Biochemist: What are the two sequences?

Structural biologist: The target is an AhpD family alkylhydroperoxidase from Actinomycetes: MARIPLDSPRGPLARTIEWAVRRRFGGHLDPVRAAGHHRGVLITGSFFELGVGRWRRLTPSIQLLAVMATAVRLGCDWCVDFGSWSARGKGVPPEKIAAVPRWRDSDHFDDTERLVLAYAEAMTDTPVTVTDEMVAGLRRVFTDAQLVELTTLIAVENMRARTNHALGITSQGFDAACALPASPPSER

The starting binder is an 88-residue miniprotein: DEELVDALEEAYSPEVEEFVQIFKEAIEDAGLSPDDLAEDVFDTVGELAGRELSDEQLEEFIALFRAATENGEVREFFRYTIRLLFGL

Co-folded model of the target and the binder:
Amino acid sequence: MARIPLDSPRGPLARTIEWAVRRRFGGHLDPVRAAGHHRGVLITGSFFELGVGRWRRLTPSIQLLAVMATAVRLGCDWCVDFGSWSARGKGVPPEKIAAVPRWRDSDHFDDTERLVLAYAEAMTDTPVTVTDEMVAGLRRVFTDAQLVELTTLIAVENMRARTNHALGITSQGFDAACALPASPPSER
Amino acid sequence: DEELVDALEEAYSPEVEEFVQIFKEAIEDAGLSPDDLAEDVFDTVGELAGRELSDEQLEEFIALFRAATENGEVREFFRYTIRLLFGL
């Protein structure tokens, strides 16, 4: 149950953003409605997410695994629902996404993907459990620019997931609603 | 401080162009008032800048916002917005 109101936005700026969101994702996003209570969070957050959506040093599959591992670890049901919907629009196999919660026990992930999943968990642990050895392993397969993007994207998902969880934002059923033609949300 | 404005324009022009395109489409396709939208954005800029902005600044902002959304003149809109944010 949401801990703050998630009503339709009232001001012209917030209405514009929800209209754009509906066009891109097929419905409103409760995290955007929550941000809409605070104009600064709404506009700077929207601006930032447009930038995040342009990051391209990592493949969409790697980006999705990093985000999903973080979301699962933090228990952000909204993030898991939205991320699963996004994965299908990007051609990532559903069985691969479904294996993320128990990735250590799965054969769906190659060595690079397993490093990414472990890194996302280590960054999300409290206290943080990232080691020099772990980062050295990542640097063998990623450039410095890719590692910065990976690290920053995991941090972004921590912010998203912790905000959503704290405000009681739960699944909207995006994955169940994806019977319609795919138009993935993370692009453009 | 033209160097700061130039650097920010270079860094963030694609994001601003996308925002302006969103505003344009909302005005044209969803029937939102361009002046009401511009004023709401201007008020948000004032909040972010942490200062009270003038009526003269609002008039200029609306004109530039309309030039950006109607005529694609995004550069001058973005540069003016940077100046408002930083008090330049």

Biochemist: And the site?

Structural biologist: It is largely helical. One stretch of the target presents Pro12, Leu13, Thr16 and Trp19, another Ile43, Phe47 and Leu50, and arginines border this mostly hydrophobic surface. The binder meets it with its first two helices and the loop between them. All structures and binding outcomes here come from computational prediction, not measurement.

Biochemist: The first trial makes three mutations in the binder's first helix: Glu15Trp, Glu18Gly and Glu25Phe. Glu15 lies against target Phe47, Leu50 and Gly51, Glu18 pairs with target Arg24 and Arg54, and Glu25 with target Arg23. Help, hindrance or neither?

Structural biologist: A large predicted hindrance, with no reliable pose. Removing acids that face arginines probably hurts, and glycine may weaken the helix.

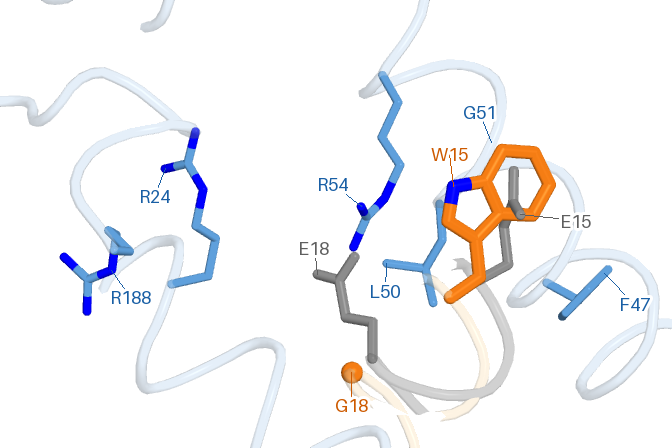
Glu15Trp and Glu18Gly near target Arg24, Phe47 and Arg54, with old side chains gray, new ones orange and target residues blue. Each close-up shows one of several predicted models, with close polar atoms joined by dashes; some don't hold up in repeat predictions, and the text doesn't count them.

Biochemist: Next come Tyr12Leu, Ala26Trp and Leu32Ser. Tyr12 touches target Phe47, Ala26 target Thr16 and Trp19, and the loop's Leu32 target Thr16. Should this bind worse than the running best, our starting design?

Structural biologist: Yes, the prediction is worse, and the placement uncertain. Tryptophan may not fit where alanine sat, though the mutations can't be separated.

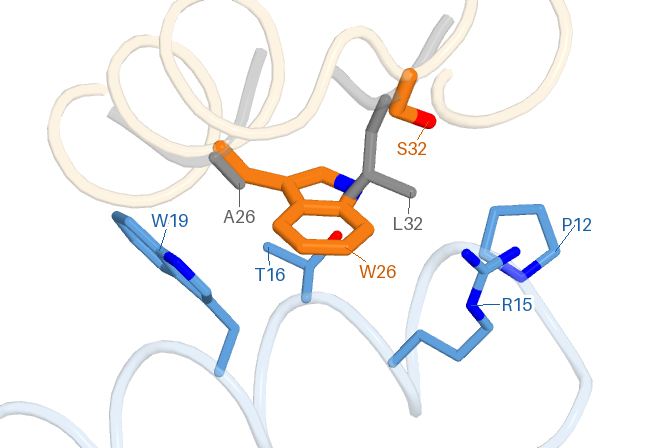
Ala26Trp and Leu32Ser beside target Thr16 and Trp19.

Biochemist: Take Pro14Arg, Phe23Tyr and Asp40Ile. Pro14 meets target Arg54, and Phe23 target Leu13 and Thr16. In the second helix, Asp40 hydrogen-bonds to target Leu13's backbone and pairs with target Arg39. Would binding get worse or better?

Structural biologist: Much worse, as modelled, with no trustworthy pose. Isoleucine cannot make Asp40's polar bonds, and the new arginine might repel target Arg54.

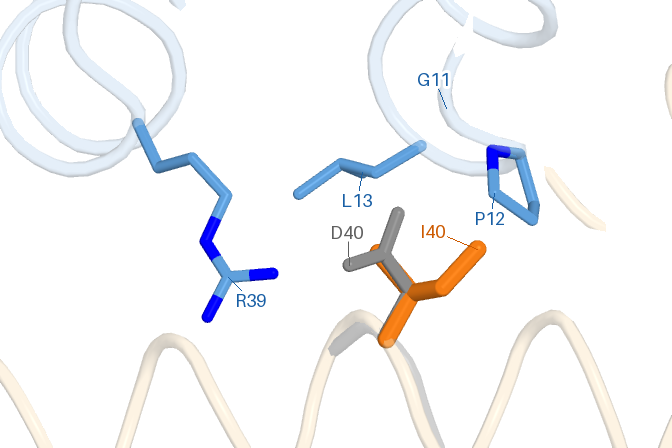
Asp40Ile, overlaid on the earlier design's pose, near target Leu13 and Arg39.

Biochemist: Now Phe19Met, Ile22Val and Glu25Arg. Phe19 covers target Ile43, Ser46, Phe47 and Leu50, Ile22 touches target Ala20, and Glu25 pairs with target Arg23. Does this retain less affinity?

Structural biologist: Yes, less is predicted. Valine still reaches Ala20, but methionine keeps only Phe47, and the new arginine sits near Arg23. Thinner packing and repulsion are both plausible causes.

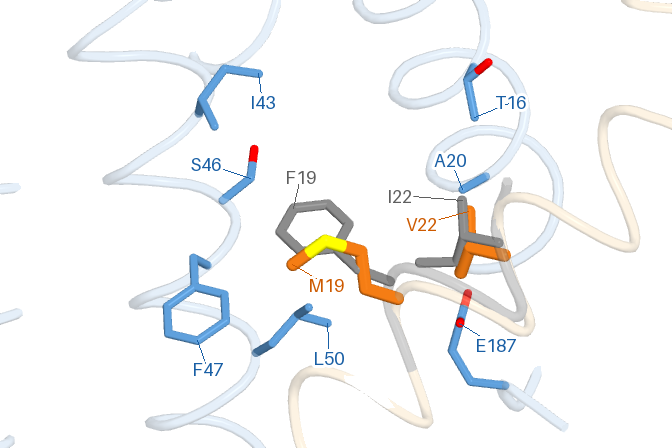
Phe19Met and Ile22Val facing target Ala20, Phe47 and Leu50.

Biochemist: Then Phe23His, Ala30Val and Asp43Gln. Phe23 rests on target Leu13 and Thr16, Ala30 on target Trp19, and Asp43 grazes target Arg39. Is this a better binder?

Structural biologist: No, it is predicted to be far poorer, and its position is unresolved. Polar histidine may be a poor partner for the target's leucine.

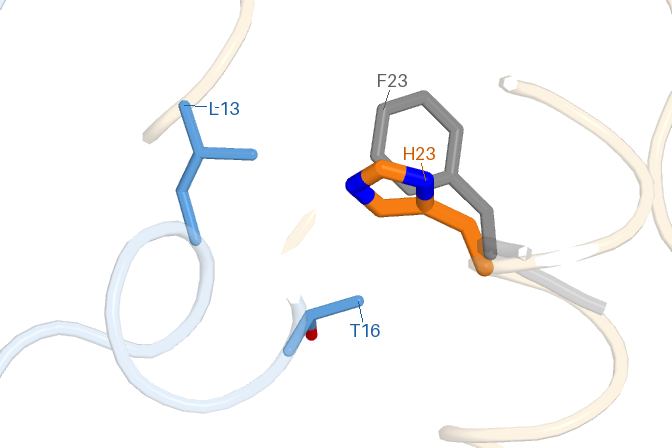
Phe23His beside target Leu13 and Thr16.

Biochemist: What is the verdict on Glu15Asp, Asp36Phe and Leu37Val? Glu15 lies along target Phe47, Leu50 and Gly51, Asp36 brushes target Pro12, and Leu37 covers target Pro12 and Leu13.

Structural biologist: A predicted hindrance. Shorter side chains at 15 and 37 might lose packing, but there is no dependable pose to show it.

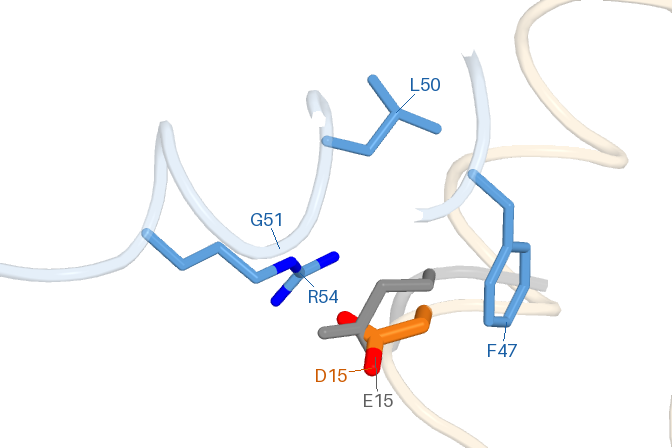
Glu15Asp near target Phe47, Leu50 and Gly51.

Biochemist: Consider Val16Ala, Ala30Gly and Leu32Glu, whose original residues touch target Phe47, Trp19 and Thr16, respectively. Should this bind worse than the running best?

Structural biologist: No, it is expected to bind far better, and becomes the running best. Glu32 packs against target Pro12 and forms a salt bridge with target Arg15, while binder Leu37 gains target Thr16. Ala16 and Gly30 only skim their partners. The new charge pair is a likely contributor, but all three mutations carry forward untested individually.

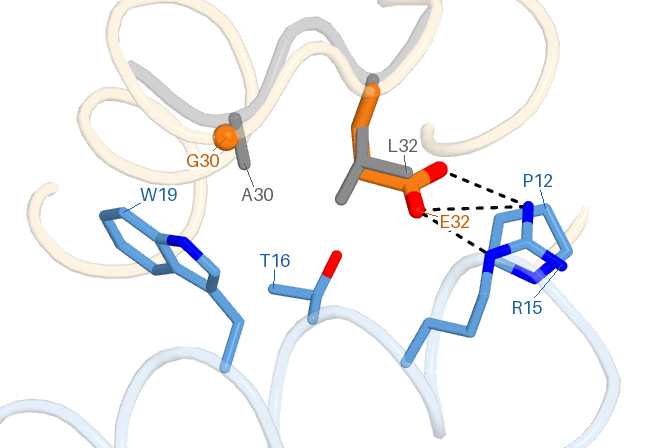
Leu32Glu and Ala30Gly with target Pro12, Arg15 and Trp19.

Biochemist: On that background come Glu18Ala, Phe19Trp and Asp36Asn. Glu18 touches target Leu50 and pairs with target Arg54, Phe19 covers the target's Ile43 to Leu50 patch, and Asp36 skims target Pro12. Worse or better?

Structural biologist: Worse, by prediction. The tryptophan trades target Ile43 for Ile17, alanine loses the salt bridge, and Asn36 changes little. Binder Leu37 also leaves target Thr16, so the bigger ring may shift the fit.

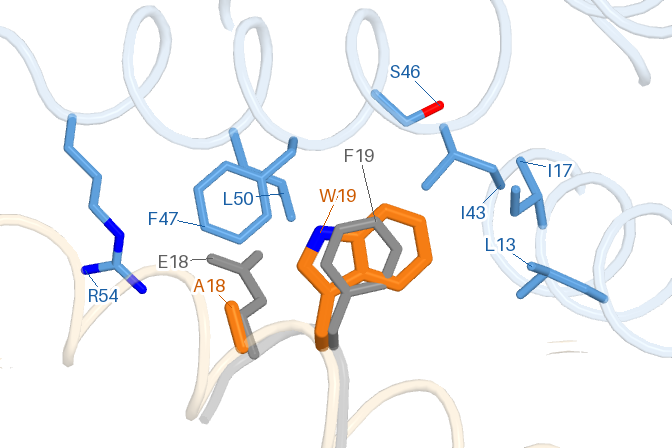
Phe19Trp and Glu18Ala near target Ile17, Phe47 and Arg54.

Biochemist: Next are Tyr12Trp, Asp36Arg and Glu47Gln. Tyr12 leans on target Phe47, Asp36 is just within reach of target Pro12, and Glu47 pairs with target Arg39. Is less affinity retained?

Structural biologist: Yes, the computed affinity falls. Tryptophan keeps the Phe47 contact, but Arg36 approaches target Arg15 and glutamine forfeits the salt bridge. That suggests an electrostatic penalty.

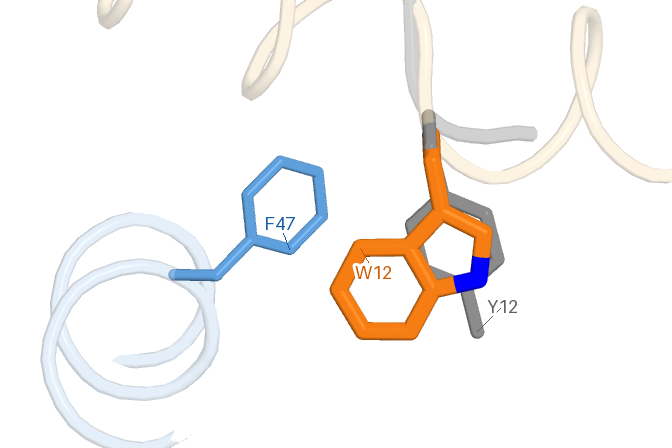
Tyr12Trp against target Phe47.

Biochemist: What about Glu15Lys, Leu37Val and Asp43Thr? Glu15 spans target Phe47, Leu50 and Gly51, Leu37 spans target Pro12, Leu13 and Thr16, and Asp43 grazes target Arg39. A better binder?

Structural biologist: No, a much poorer one in the model. Thr43 packs on Arg39, but lysine keeps only Phe47 and valine only Pro12. Lost packing and added positive charge may both count.

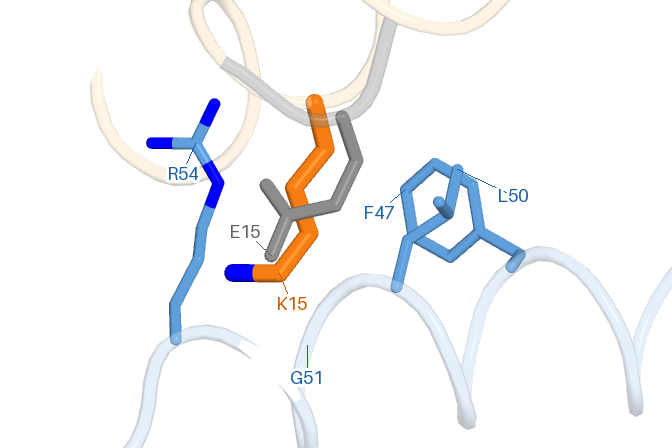
Glu15Lys near target Phe47 and Arg54.

Biochemist: Now Phe23Met, Ala26Val and Asp40Ser. Phe23 touches target Leu13 and Thr16, Ala26 target Thr16 and Trp19, and Asp40 links target Leu13's backbone with target Arg39. Help or hindrance?

Structural biologist: A predicted hindrance. Methionine and valine keep those partners, and serine still bonds to Leu13, but loses Arg39. Binder Phe19 also lifts off target Ser46, Phe47 and Leu50, suggesting the disturbance spreads.

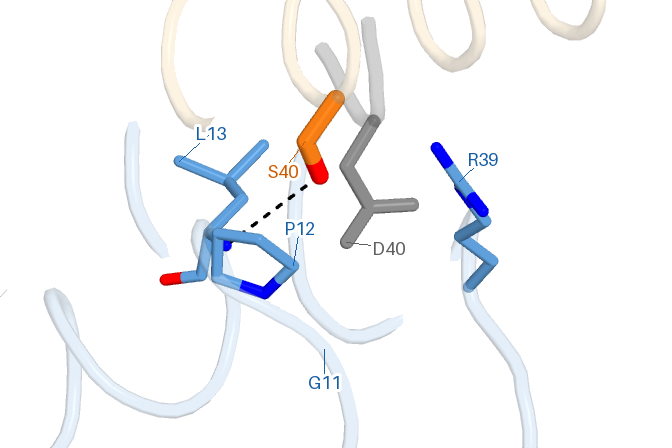
Asp40Ser beside target Leu13 and Arg39.

Biochemist: Take Glu15Asn, Glu32Met and Leu37Val. Glu15 contacts target Phe47, Leu50 and Gly51, Glu32 pairs with target Arg15, and Leu37 covers target Pro12, Leu13 and Thr16. Should this bind worse?

Structural biologist: No, it is predicted to bind about the same, so the running best stays. Asparagine hydrogen-bonds to Phe47's backbone, and methionine packs against target Arg15 and Trp19, perhaps offsetting valine's looser fit. So neither Leu37 nor the Arg15 salt bridge seems indispensable.

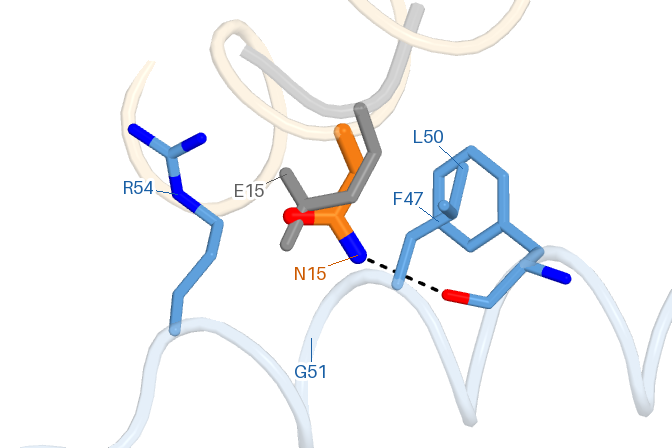
Glu15Asn with target Phe47, Leu50 and Gly51.

Biochemist: Suppose we have Glu18Asp, Phe23Met and Thr44Trp. Glu18 pairs with target Arg54, Phe23 meets target Leu13 and Thr16, and binder Thr44 touches target Leu13 and Ile43 while hydrogen-bonding to target Arg39. Worse or better?

Structural biologist: Far worse, according to the prediction. Aspartate keeps the salt bridge and methionine its partners. Tryptophan lies across target Arg39, Gly40, Ile43 and Thr44, without the hydrogen bond. Binder Tyr12 and Glu15 lose target Phe47, so its bulk may pry the surfaces apart.

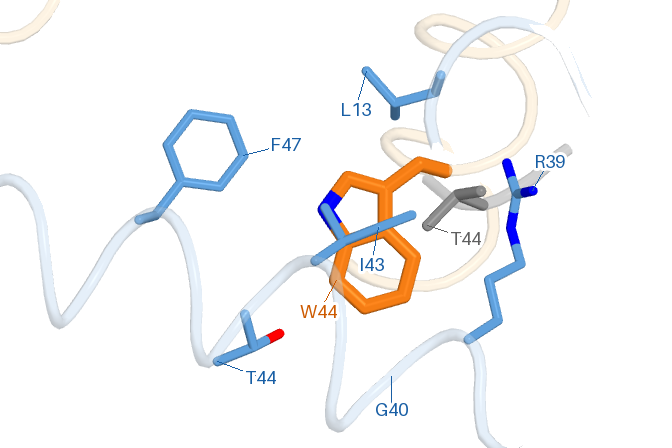
Thr44Trp against target Arg39, Gly40, Ile43 and Thr44.

Biochemist: Then Glu32Leu, Asp40Lys and Leu48Asp. The acids pair with target Arg15 and Arg39, respectively, and Leu48 rests on target Thr44. Does this retain less affinity?

Structural biologist: Yes, far less is expected, and no convincing pose emerges. Lysine would bring positive charge toward Arg39, and aspartate would replace a hydrophobic contact.

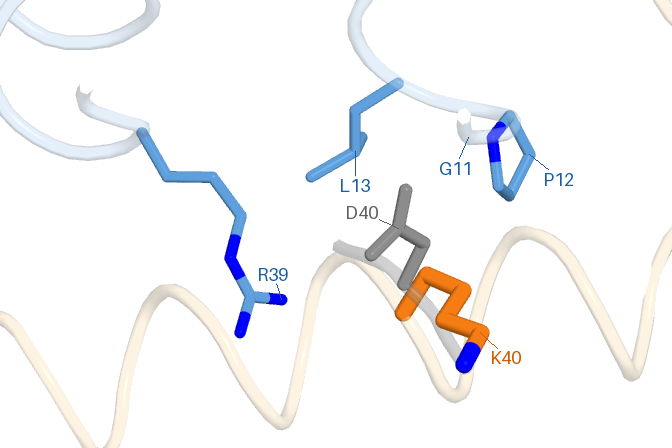
Asp40Lys near target Leu13 and Arg39.

Biochemist: Next, Phe23Asn, Glu25Asp and Leu37Met. Phe23 and Leu37 both touch target Leu13 and Thr16, while Glu25 meets target Trp19 and Arg23. Is this the better binder?

Structural biologist: No, it is computed to be much poorer, with no settled placement. As with histidine, a polar residue at 23 may leave Leu13 poorly covered.

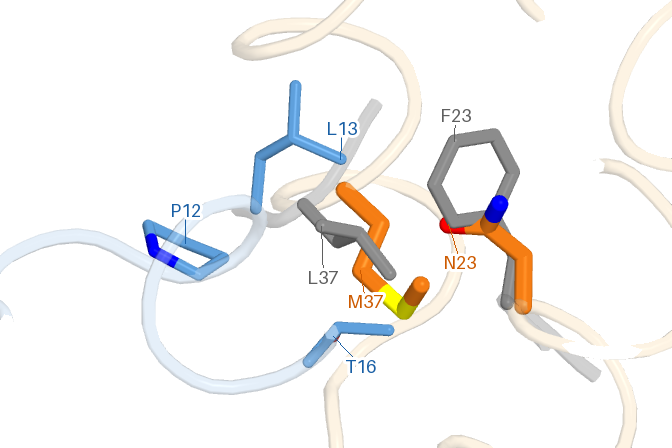
Leu37Met and Phe23Asn around target Pro12, Leu13 and Thr16.

Biochemist: Your verdict on Glu25Lys, Ala26Ile and Asp43Glu? Glu25 pairs with target Arg23, Ala26 sits against target Thr16 and Trp19, and Asp43 brushes target Arg39.

Structural biologist: A large predicted hindrance, and the pose is unreliable. Charge reversal beside Arg23 and crowding at 26 could each explain it.

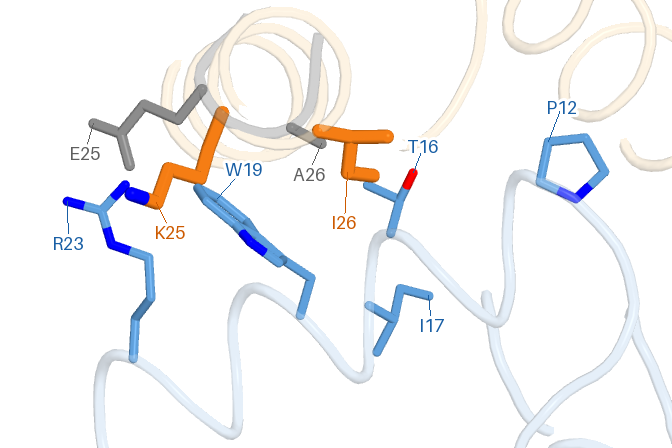
Ala26Ile and Glu25Lys, overlaid on the earlier design's pose, near target Thr16, Trp19 and Arg23.

Biochemist: Now Glu15Gln, Glu18Asp and Glu25Asp. Glu15 lies on target Phe47, Leu50 and Gly51, Glu18 meets target Leu50 and Arg54, and Glu25 target Trp19 and Arg23. Should this bind worse than the running best?

Structural biologist: No, it is predicted to bind better, and takes over with all three mutations. Gln15 and Asp18 keep those contacts, Asp25 keeps Trp19 but loses its salt bridge, and binder Ile22 gains target Leu50. Neutral glutamine may suit the hydrophobic patch, though the contacts don't clearly explain the gain. Both aspartates appeared in poorer variants, which now points suspicion at the accompanying mutations.

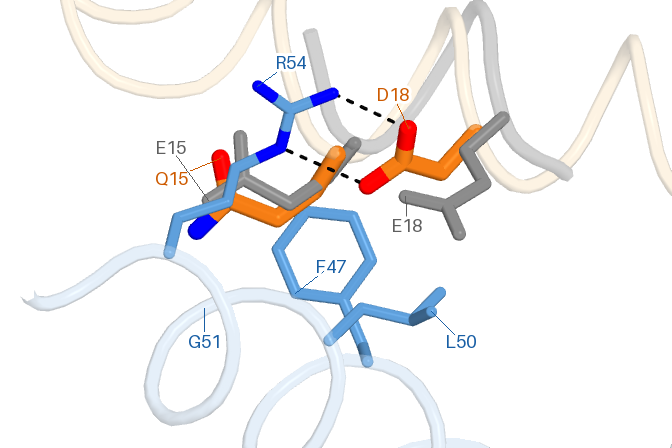
Glu15Gln and Glu18Asp beside target Phe47, Leu50 and Arg54.

Biochemist: From there, take Leu4Ile, Asp29Glu and Glu39Arg. Binder Leu4 and Glu39 make no lasting target contact, while Asp29 touches target Trp19 and pairs with target Arg23. Worse or better?

Structural biologist: Neither, in the prediction, so the running best stays. Glu29 preserves both interactions and the others remain off the interface, probably explaining the tie.

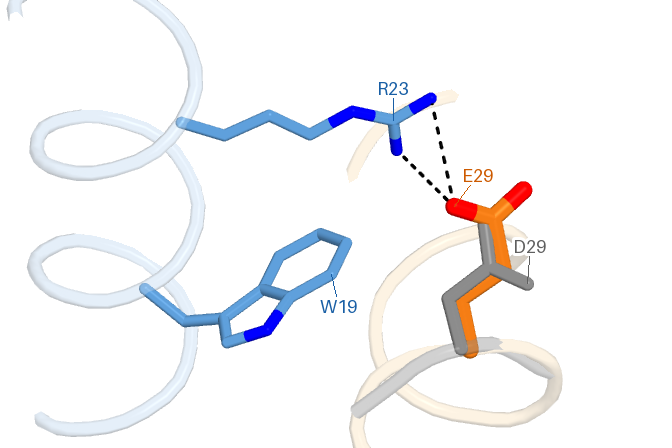
Asp29Glu with target Trp19 and Arg23.

Biochemist: Which design is best overall?

Structural biologist: The one carrying Glu15Gln, Val16Ala, Glu18Asp, Glu25Asp, Ala30Gly and Leu32Glu. It is predicted to bind far better than the start, with a confidently modelled interface.

Its sequence is: DEELVDALEEAYSPQAEDFVQIFKDAIEDGGESPDDLAEDVFDTVGELAGRELSDEQLEEFIALFRAATENGEVREFFRYTIRLLFGL

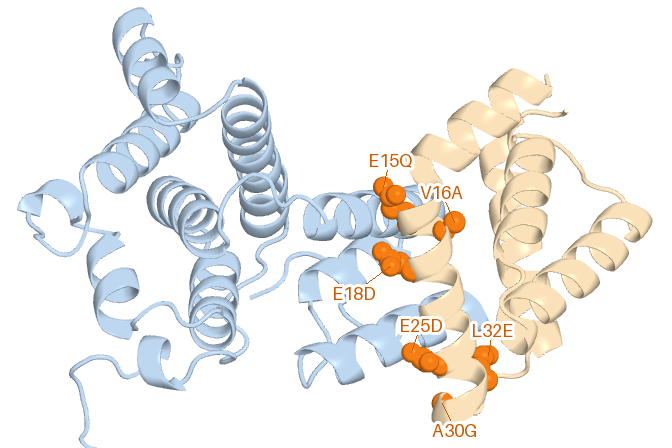
The final complex, with the target pale blue, the binder pale orange and side chains that differ from the start as orange spheres.

Biochemist: So what does this target want from a binder?

Structural biologist: The predictions favor a hydrophobic center edged with acids, although every trial combined mutations, so individual preferences are inferred. Binder Phe19 covers target Phe47 and Leu50, supported by Tyr12, Gln15 and Ile22. Binder Phe23 and Leu37 cover target Leu13. Small side chains suit binder position 26, against target Trp19, and position 44, where threonine hydrogen-bonds to target Arg39.

Around the edge, binder Asp18 pairs with target Arg54, Asp29 or Glu29 with target Arg23, Glu32 with target Arg15, and Asp40 and Glu47 with target Arg39. Asp40 also bonds to the target's backbone, and every variant replacing it fares worse. The predictions disfavor positive charges facing those arginines, polar residues at binder position 23, and extra bulk at 26 or 44.